# Reading a minibinder's interface with a DUF3788 family protein

Target, a DUF3788 family protein from an unclassified Bacteroides: MSENVFLSKDVNPTEELIKANLADNYAQLEEIRKFIDDTFGETLEEWKNYGEKIGWLLKKLYKKRNLFFITVCDGYFNVTFVFGDKAVDSIVDSEISPSLKTALMEARKYAEGRGLSIKVEDDIYLPDIKKLLQIKVNN

Starting minibinder, 82 residues: EEEEEERYRQRLLEALERLLEETTNEEVREFLQEMIDSLEDPDWLDEMVIYMQTLEDNPDFDKPIFRSLYRAFYGEEEEEEQ

Modelled complex:
Amino acid sequence: MSENVFLSKDVNPTEELIKANLADNYAQLEEIRKFIDDTFGETLEEWKNYGEKIGWLLKKLYKKRNLFFITVCDGYFNVTFVFGDKAVDSIVDSEISPSLKTALMEARKYAEGRGLSIKVEDDIYLPDIKKLLQIKVNN
Amino acid sequence: EEEEEERYRQRLLEALERLLEETTNEEVREFLQEMIDSLEDPDWLDEMVIYMQTLEDNPDFDKPIFRSLYRAFYGEEEEEEQ
């Protein structure tokens, strides 16, 4: 969260600004958006400012559930999933990259879930993100 | 399950409101109020995780009074104070 380019409530994120900040990695965001549209159909995007310490995050909503949060940074973005225990069990049993399984198992456990943040600075984790989206919807 | 989730939401709300009454730092109060407002969102659980991660990373929020909020949010966590 510390490198979010969109902090001020006075400056609403625009697609032009997203594209400018993500540069080459805007293509990765577009691939994720396309996967969601193709796989889940009708979803909503909603920007919300969580205060100036966090800034603006993009929510992707499916049937009122948040699929993930996106933080737009300078040249990259983060995808943050929140998973409950059932979803964590599914991830451990899946073909998700071992590095992401390790990060998930090392994440701080909260009573009702834990977070997994994935830095998208190239296409390496895109297949994992697609699998994680399906696990989130199914759990 | 919905009843357990709602009880958890109410416990968080009570902890947040108590902290809001106890602090005079305006930046902290604004952060707490954002959390309280977000409890009305359908995805409030996910949003609370975002806020709690920010609290853990921000040195200005590492004060003893947040321990009760951490306890409420993390469930039963024991420290080496026994």

The target site combines strands and loops. It offers nonpolar surfaces at Tyr50, Ile54, Phe69, Val82 and Tyr110, and positive charges at Lys48, Lys53, Lys59, Arg108 and Lys136. All structures and binding effects here are predicted by computer, not measured in a laboratory.

Each variant makes replacements in the binder and is compared with the working design, the best so far. Only helpful variants are carried forward.

## Asp43 to Met

Problem: Binder loop residue Asp43 forms a salt bridge with target Lys59 and a hydrogen bond with Asn66. Can Met stand in?

Solution: The replacement is predicted to be harmful. Met lies against target Leu61, Arg65 and Asn66, but this packing apparently cannot repay the lost polar bonds.

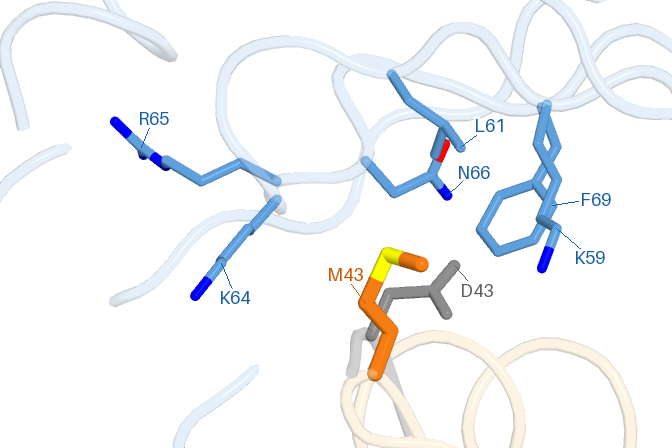
Asp43 to Met near target Lys59, Leu61 and Asn66, with the old side chain gray, the new orange and target residues blue. Throughout, dashed lines are the polar contacts of just the one model drawn; the text goes by what most predictions agree on, which may be fewer bonds.

## Asp41 to Ala, Tyr74 to Phe

Problem: Loop residue Asp41 pairs with target Lys48, while Tyr74 in helix 4 rests on target Arg108 and Tyr110. What does trimming both do?

Solution: The prediction is a harmful change. Phe keeps the packing, whereas Ala loses steady contact. The missing salt bridge is the likelier cause, though the replacements are not separated.

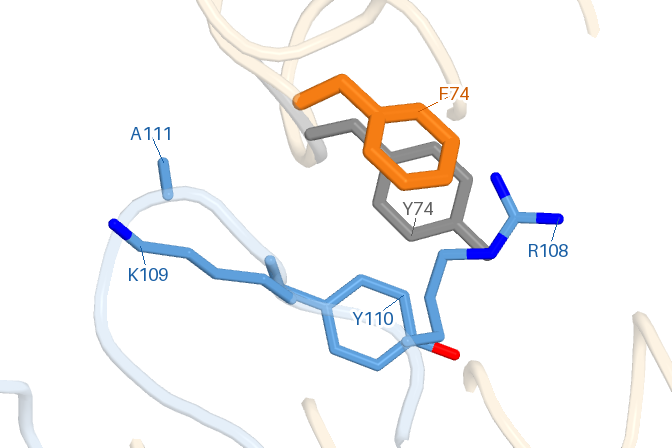
Tyr74 to Phe beside target Arg108 and Tyr110.

## Glu47 to Asp, Glu76 to Gly

Problem: Glu47 in helix 3 forms salt bridges with target Lys48 and Lys59, hydrogen-bonds to Tyr50, and packs against Tyr50 and Phe69. Loop residue Glu76 has no steady partner. How do smaller residues fare?

Solution: Together they are predicted to be harmful. Asp retains the polar bonds but leaves target Phe69, and Gly stays unpartnered. Shorter reach, or Asp's weaker preference for helices, may contribute.

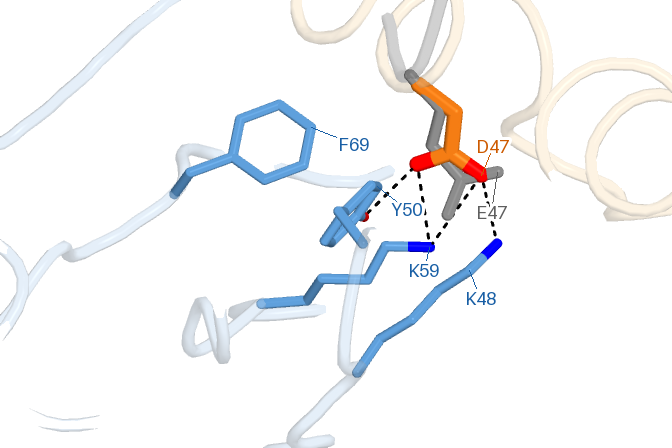
Glu47 to Asp among target Lys48, Tyr50, Lys59 and Phe69.

## Glu47 to Arg, Tyr74 to Lys

Problem: Glu47 faces target Lys48 and Lys59, and Tyr74 touches target Arg108. What happens with positive charges here?

Solution: This variant is predicted to be very harmful, and no reliable bound arrangement emerges. Repulsion at either position is plausible.

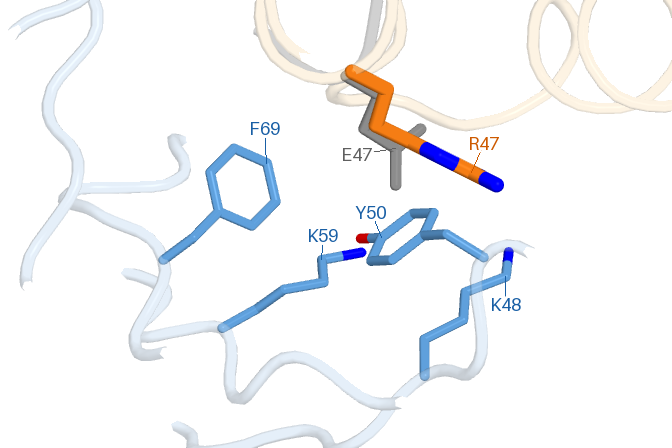
Glu47 to Arg, with target Lys48 and Lys59.

## Glu27 to Leu

Problem: Glu27 in helix 2 makes a salt bridge with target Lys53. Does its charge matter?

Solution: Leu is predicted to be harmless. It packs against target Glu52 and Lys53, perhaps offsetting the lost bridge.

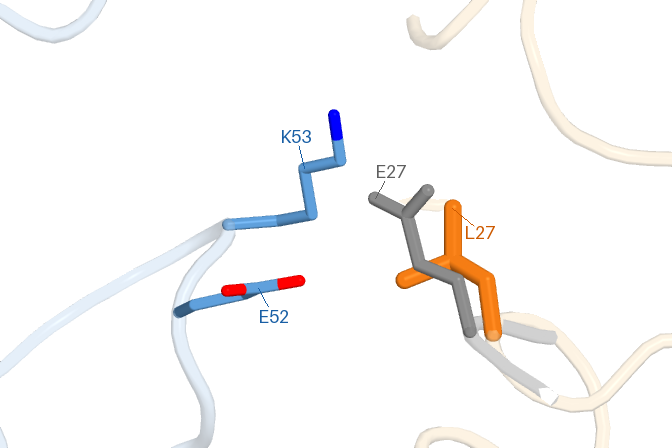
Glu27 to Leu beside target Glu52 and Lys53.

## Glu56 to Leu

Problem: Glu56 in helix 3 pairs with target Arg108. How does Leu compare?

Solution: The modelled effect is neutral. Leu leans on Arg108, and binder Tyr70 gains contact with target Arg108 and Tyr110, which may compensate.

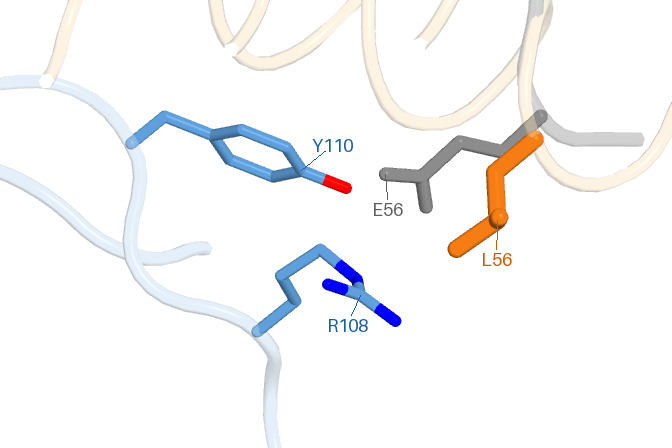
Glu56 to Leu near target Arg108 and Tyr110.

## Glu47 to Leu, Glu77 to Gln

Problem: Glu47 touches target lysines and aromatic rings, while loop residue Glu77 holds nothing steadily. What follows from removing both charges?

Solution: The pair is predicted to be harmless. Leu gives up the polar bonds but keeps target Tyr50 and Phe69; Gln remains free. This suggests that well-fitted packing can serve at position 47.

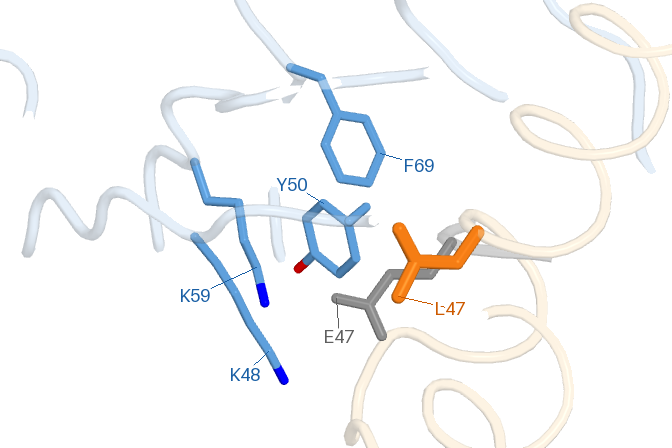
Glu47 to Leu with target Tyr50 and Phe69.

## Asp43 to Leu, Tyr51 to Asp

Problem: Asp43 bonds to target Lys59 and Asn66, and Tyr51 in helix 3 covers target Tyr50 and Ile54. Can their chemical characters be exchanged?

Solution: Predictions mark this as very harmful, with no dependable model of the complex. Lost polar bonds and a charge against a nonpolar surface could both contribute.

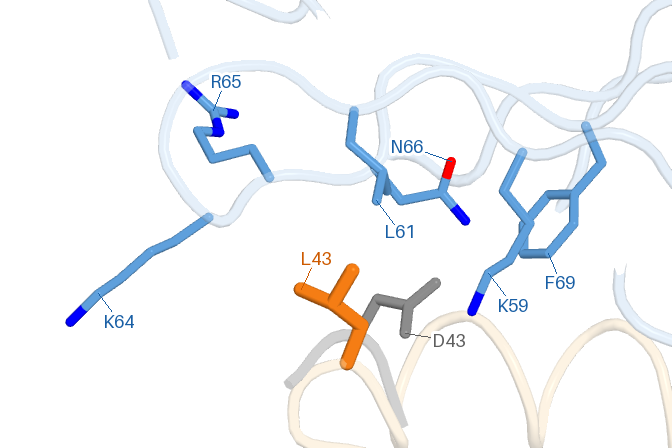
Asp43 to Leu, with target Lys59 and Asn66.

## Asp41 to Glu

Problem: Asp41 forms a salt bridge with target Lys48. Is a longer acid equivalent?

Solution: Lengthening is predicted to be harmful. Glu only grazes Lys48, and binder Asp43 loses its hydrogen bond to target Asn66. The loop seems to need precise geometry as well as charge.

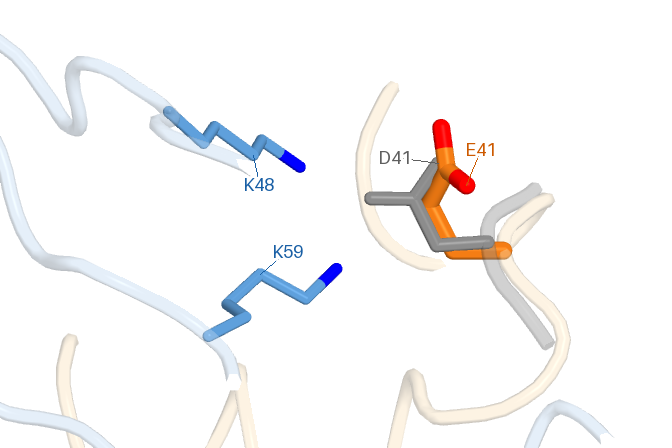
Asp41 to Glu near target Lys48 and Lys59.

## Leu45 to Ile, Thr54 to Lys

Problem: In helix 3, Leu45 touches target Glu112 and Thr54 touches target Ile54. What do Ile and Lys change?

Solution: They are predicted to be harmless. Both contacts persist, with Lys probably packing through its hydrocarbon stem.

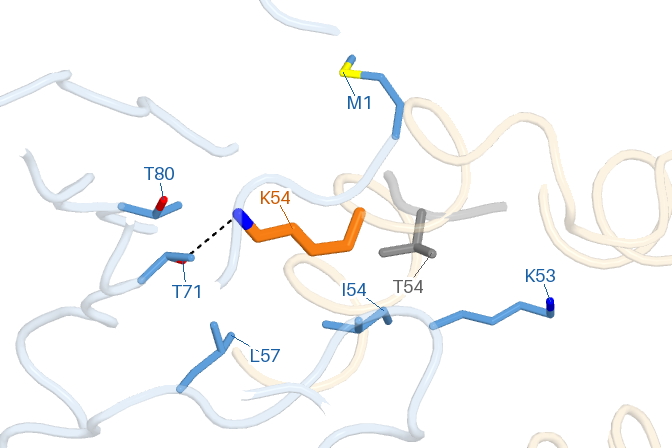
Thr54 to Lys near target Lys53 and Ile54.

## Tyr74 to Glu

Problem: Tyr74 lies against target Arg108 and Tyr110. What if an acid replaces the ring?

Solution: Glu is predicted to be helpful and enters the working design. It has no steady partner, but binder Val49 gains target Gly113 and Arg114, and binder Phe66 gains target Arg108, while some other contacts disappear. The binder may settle better, though the contacts give no clear explanation.

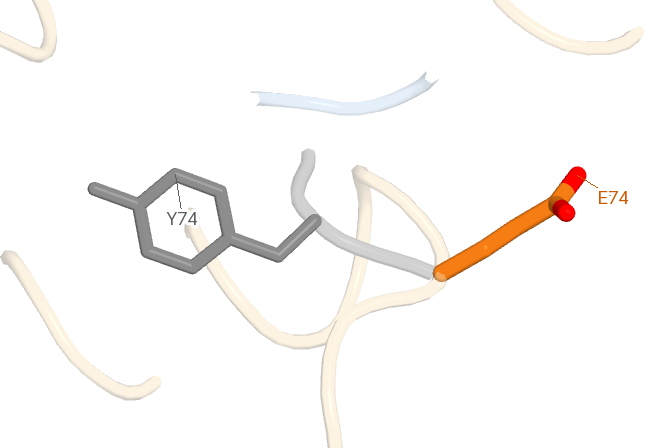
Tyr74 to Glu, with the old binder overlaid on the new pose and no target residue near enough to draw.

## Glu56 to Ile

Problem: Glu56 now packs and pairs with target Arg108 and hydrogen-bonds to Tyr110. Does Ile suit this setting?

Solution: A harmful effect is predicted. Ile touches both residues without polar bonds, and binder Phe66 leaves Arg108. Since Leu was tolerated earlier, Ile's branching near the backbone or the changed surroundings may be responsible.

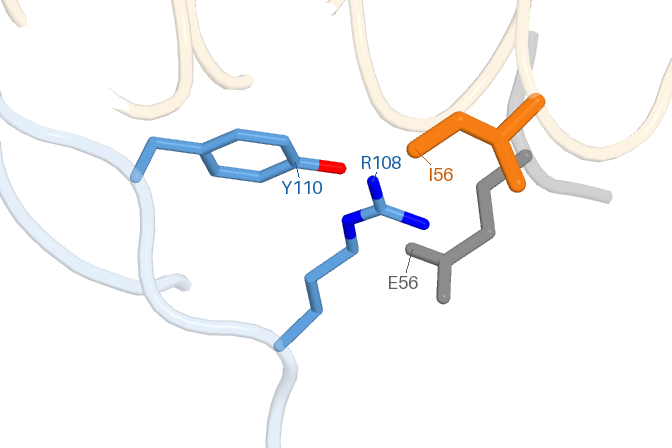
Glu56 to Ile beside target Arg108 and Tyr110.

## Glu47 to His, Glu56 to Trp

Problem: Glu47 pairs with target Lys48 and Lys59, and Glu56 with target Arg108. How do rings perform here?

Solution: The combination is predicted to be very harmful. His keeps target Tyr50 and Phe69, and Trp rests on Arg108, but the salt bridges vanish. Leu was tolerated at each position, so ring shape or the combined loss of charge may matter.

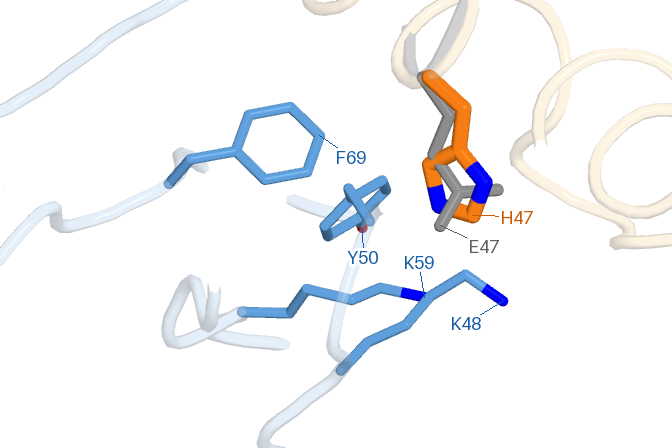
Glu47 to His among target Lys48, Tyr50 and Phe69.

## Glu56 to Asp

Problem: Glu56 bonds to target Arg108 and Tyr110. Does its length matter?

Solution: Shortening is predicted to be harmless. Asp preserves those bonds, so either acid apparently reaches.

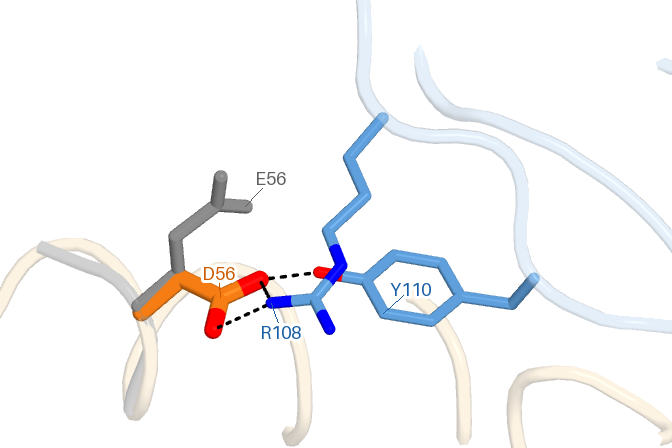
Glu56 to Asp with target Arg108 and Tyr110.

## Gln53 to Met

Problem: Gln53 in helix 3 just brushes target Tyr110 and Gly115. What does Met bring?

Solution: The change is predicted to be neutral. Met packs against target Thr80 and Gly115, so added contact need not mean improvement.

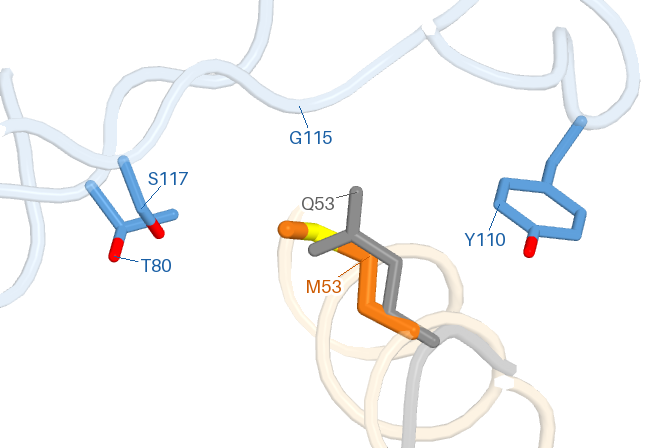
Gln53 to Met near target Thr80, Tyr110 and Gly115.

## Asp41 to Glu, alongside Glu74

Problem: Asp41 now pairs with both target Lys48 and Lys59. How does Glu fare in this background?

Solution: Here it is predicted to be very harmful. Glu again scarcely reaches Lys48, and binder Asp43 loses its hydrogen bond. The penalty may be larger because Asp41 now does more.

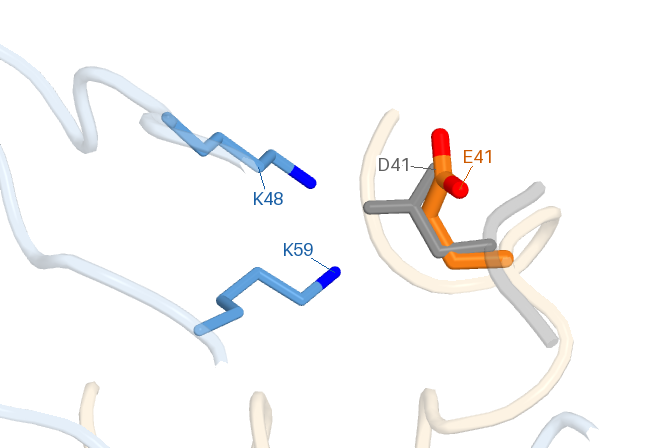
Asp41 to Glu beside target Lys48 and Lys59.

## Glu30 to Asp, Glu34 to Asn

Problem: In helix 2, Glu30 has no steady partner, while Glu34 pairs with target Lys9 and touches Gly51. What does shortening both do?

Solution: The pair is predicted to be helpful, and both join the working design. Asp stays free, Asn lightly touches target Tyr50 and Gly51, and binder Ile50 gains packing on target Ile54. Closer seating may outweigh the lost bridge, but neither replacement can be credited alone.

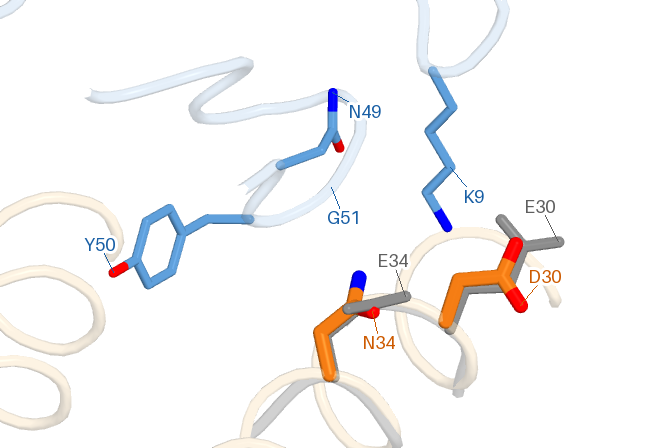
Glu30 to Asp and Glu34 to Asn, with target Lys9, Tyr50 and Gly51.

## Glu47 to Phe, Asn58 to Tyr

Problem: Glu47 engages target Lys48, Lys59, Tyr50 and Phe69, while loop residue Asn58 lacks steady contact. What do aromatic residues offer?

Solution: This variant is predicted to be very harmful. Phe keeps only the ring packing, Tyr hydrogen-bonds to target Lys53, and binder Ile50 leaves target Ile54. Phe may be too bulky where Leu fitted, although Tyr could share the blame.

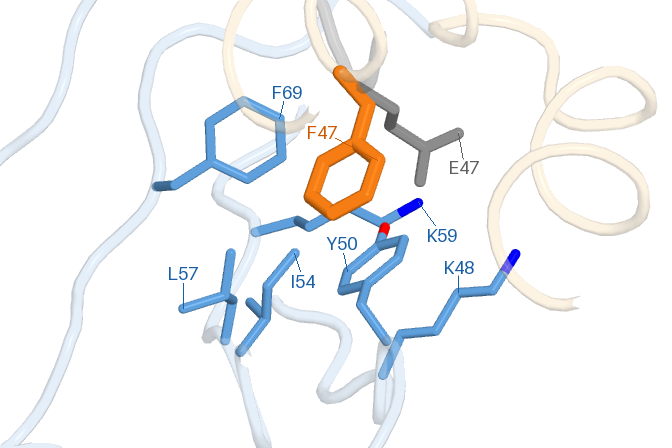
Glu47 to Phe among target Lys48, Tyr50, Lys59 and Phe69.

## What this target wants

The best design overall: EEEEEERYRQRLLEALERLLEETTNEEVRDFLQNMIDSLEDPDWLDEMVIYMQTLEDNPDFDKPIFRSLYRAFEGEEEEEEQ

It carries Glu30 to Asp, Glu34 to Asn and Tyr74 to Glu. Its predicted binding is far better than the start's, with a confidently modelled interface.

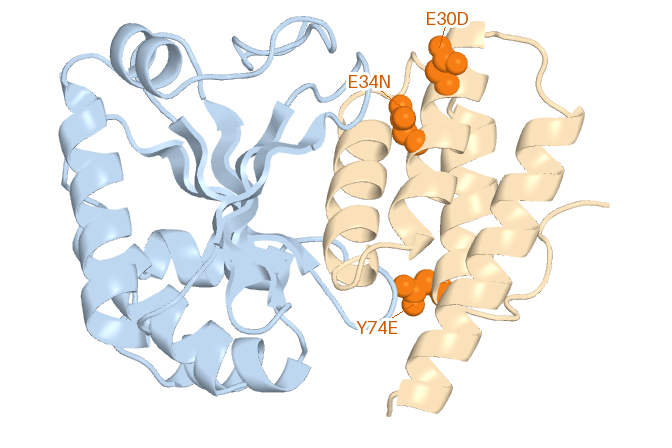
The final complex, with the target pale blue, the binder pale orange and changed side chains as orange spheres.

The predictions favor short acids at binder positions 41 and 43, facing target Lys48, Lys59 and Asn66. Position 47 suits Glu, or Leu, against target Tyr50 and Phe69, and position 56 accepts either acid beside target Arg108. Binder Asp46 pairs with target Lys136.

Nonpolar packing comes from binder Val49, Ile50, Tyr51 and Met52 in helix 3, and from Phe66, Tyr70 and Phe73 around target Tyr110, though these are mostly untested. Glu is favored over Tyr at 74, as is the Asp30 and Asn34 pair.

The predictions argue against Glu at 41, hydrophobic residues at 43 and Ile at 56. Less certainly, because they come with other replacements, they disfavor rings, Arg or Asp at 47 and an acid at 51.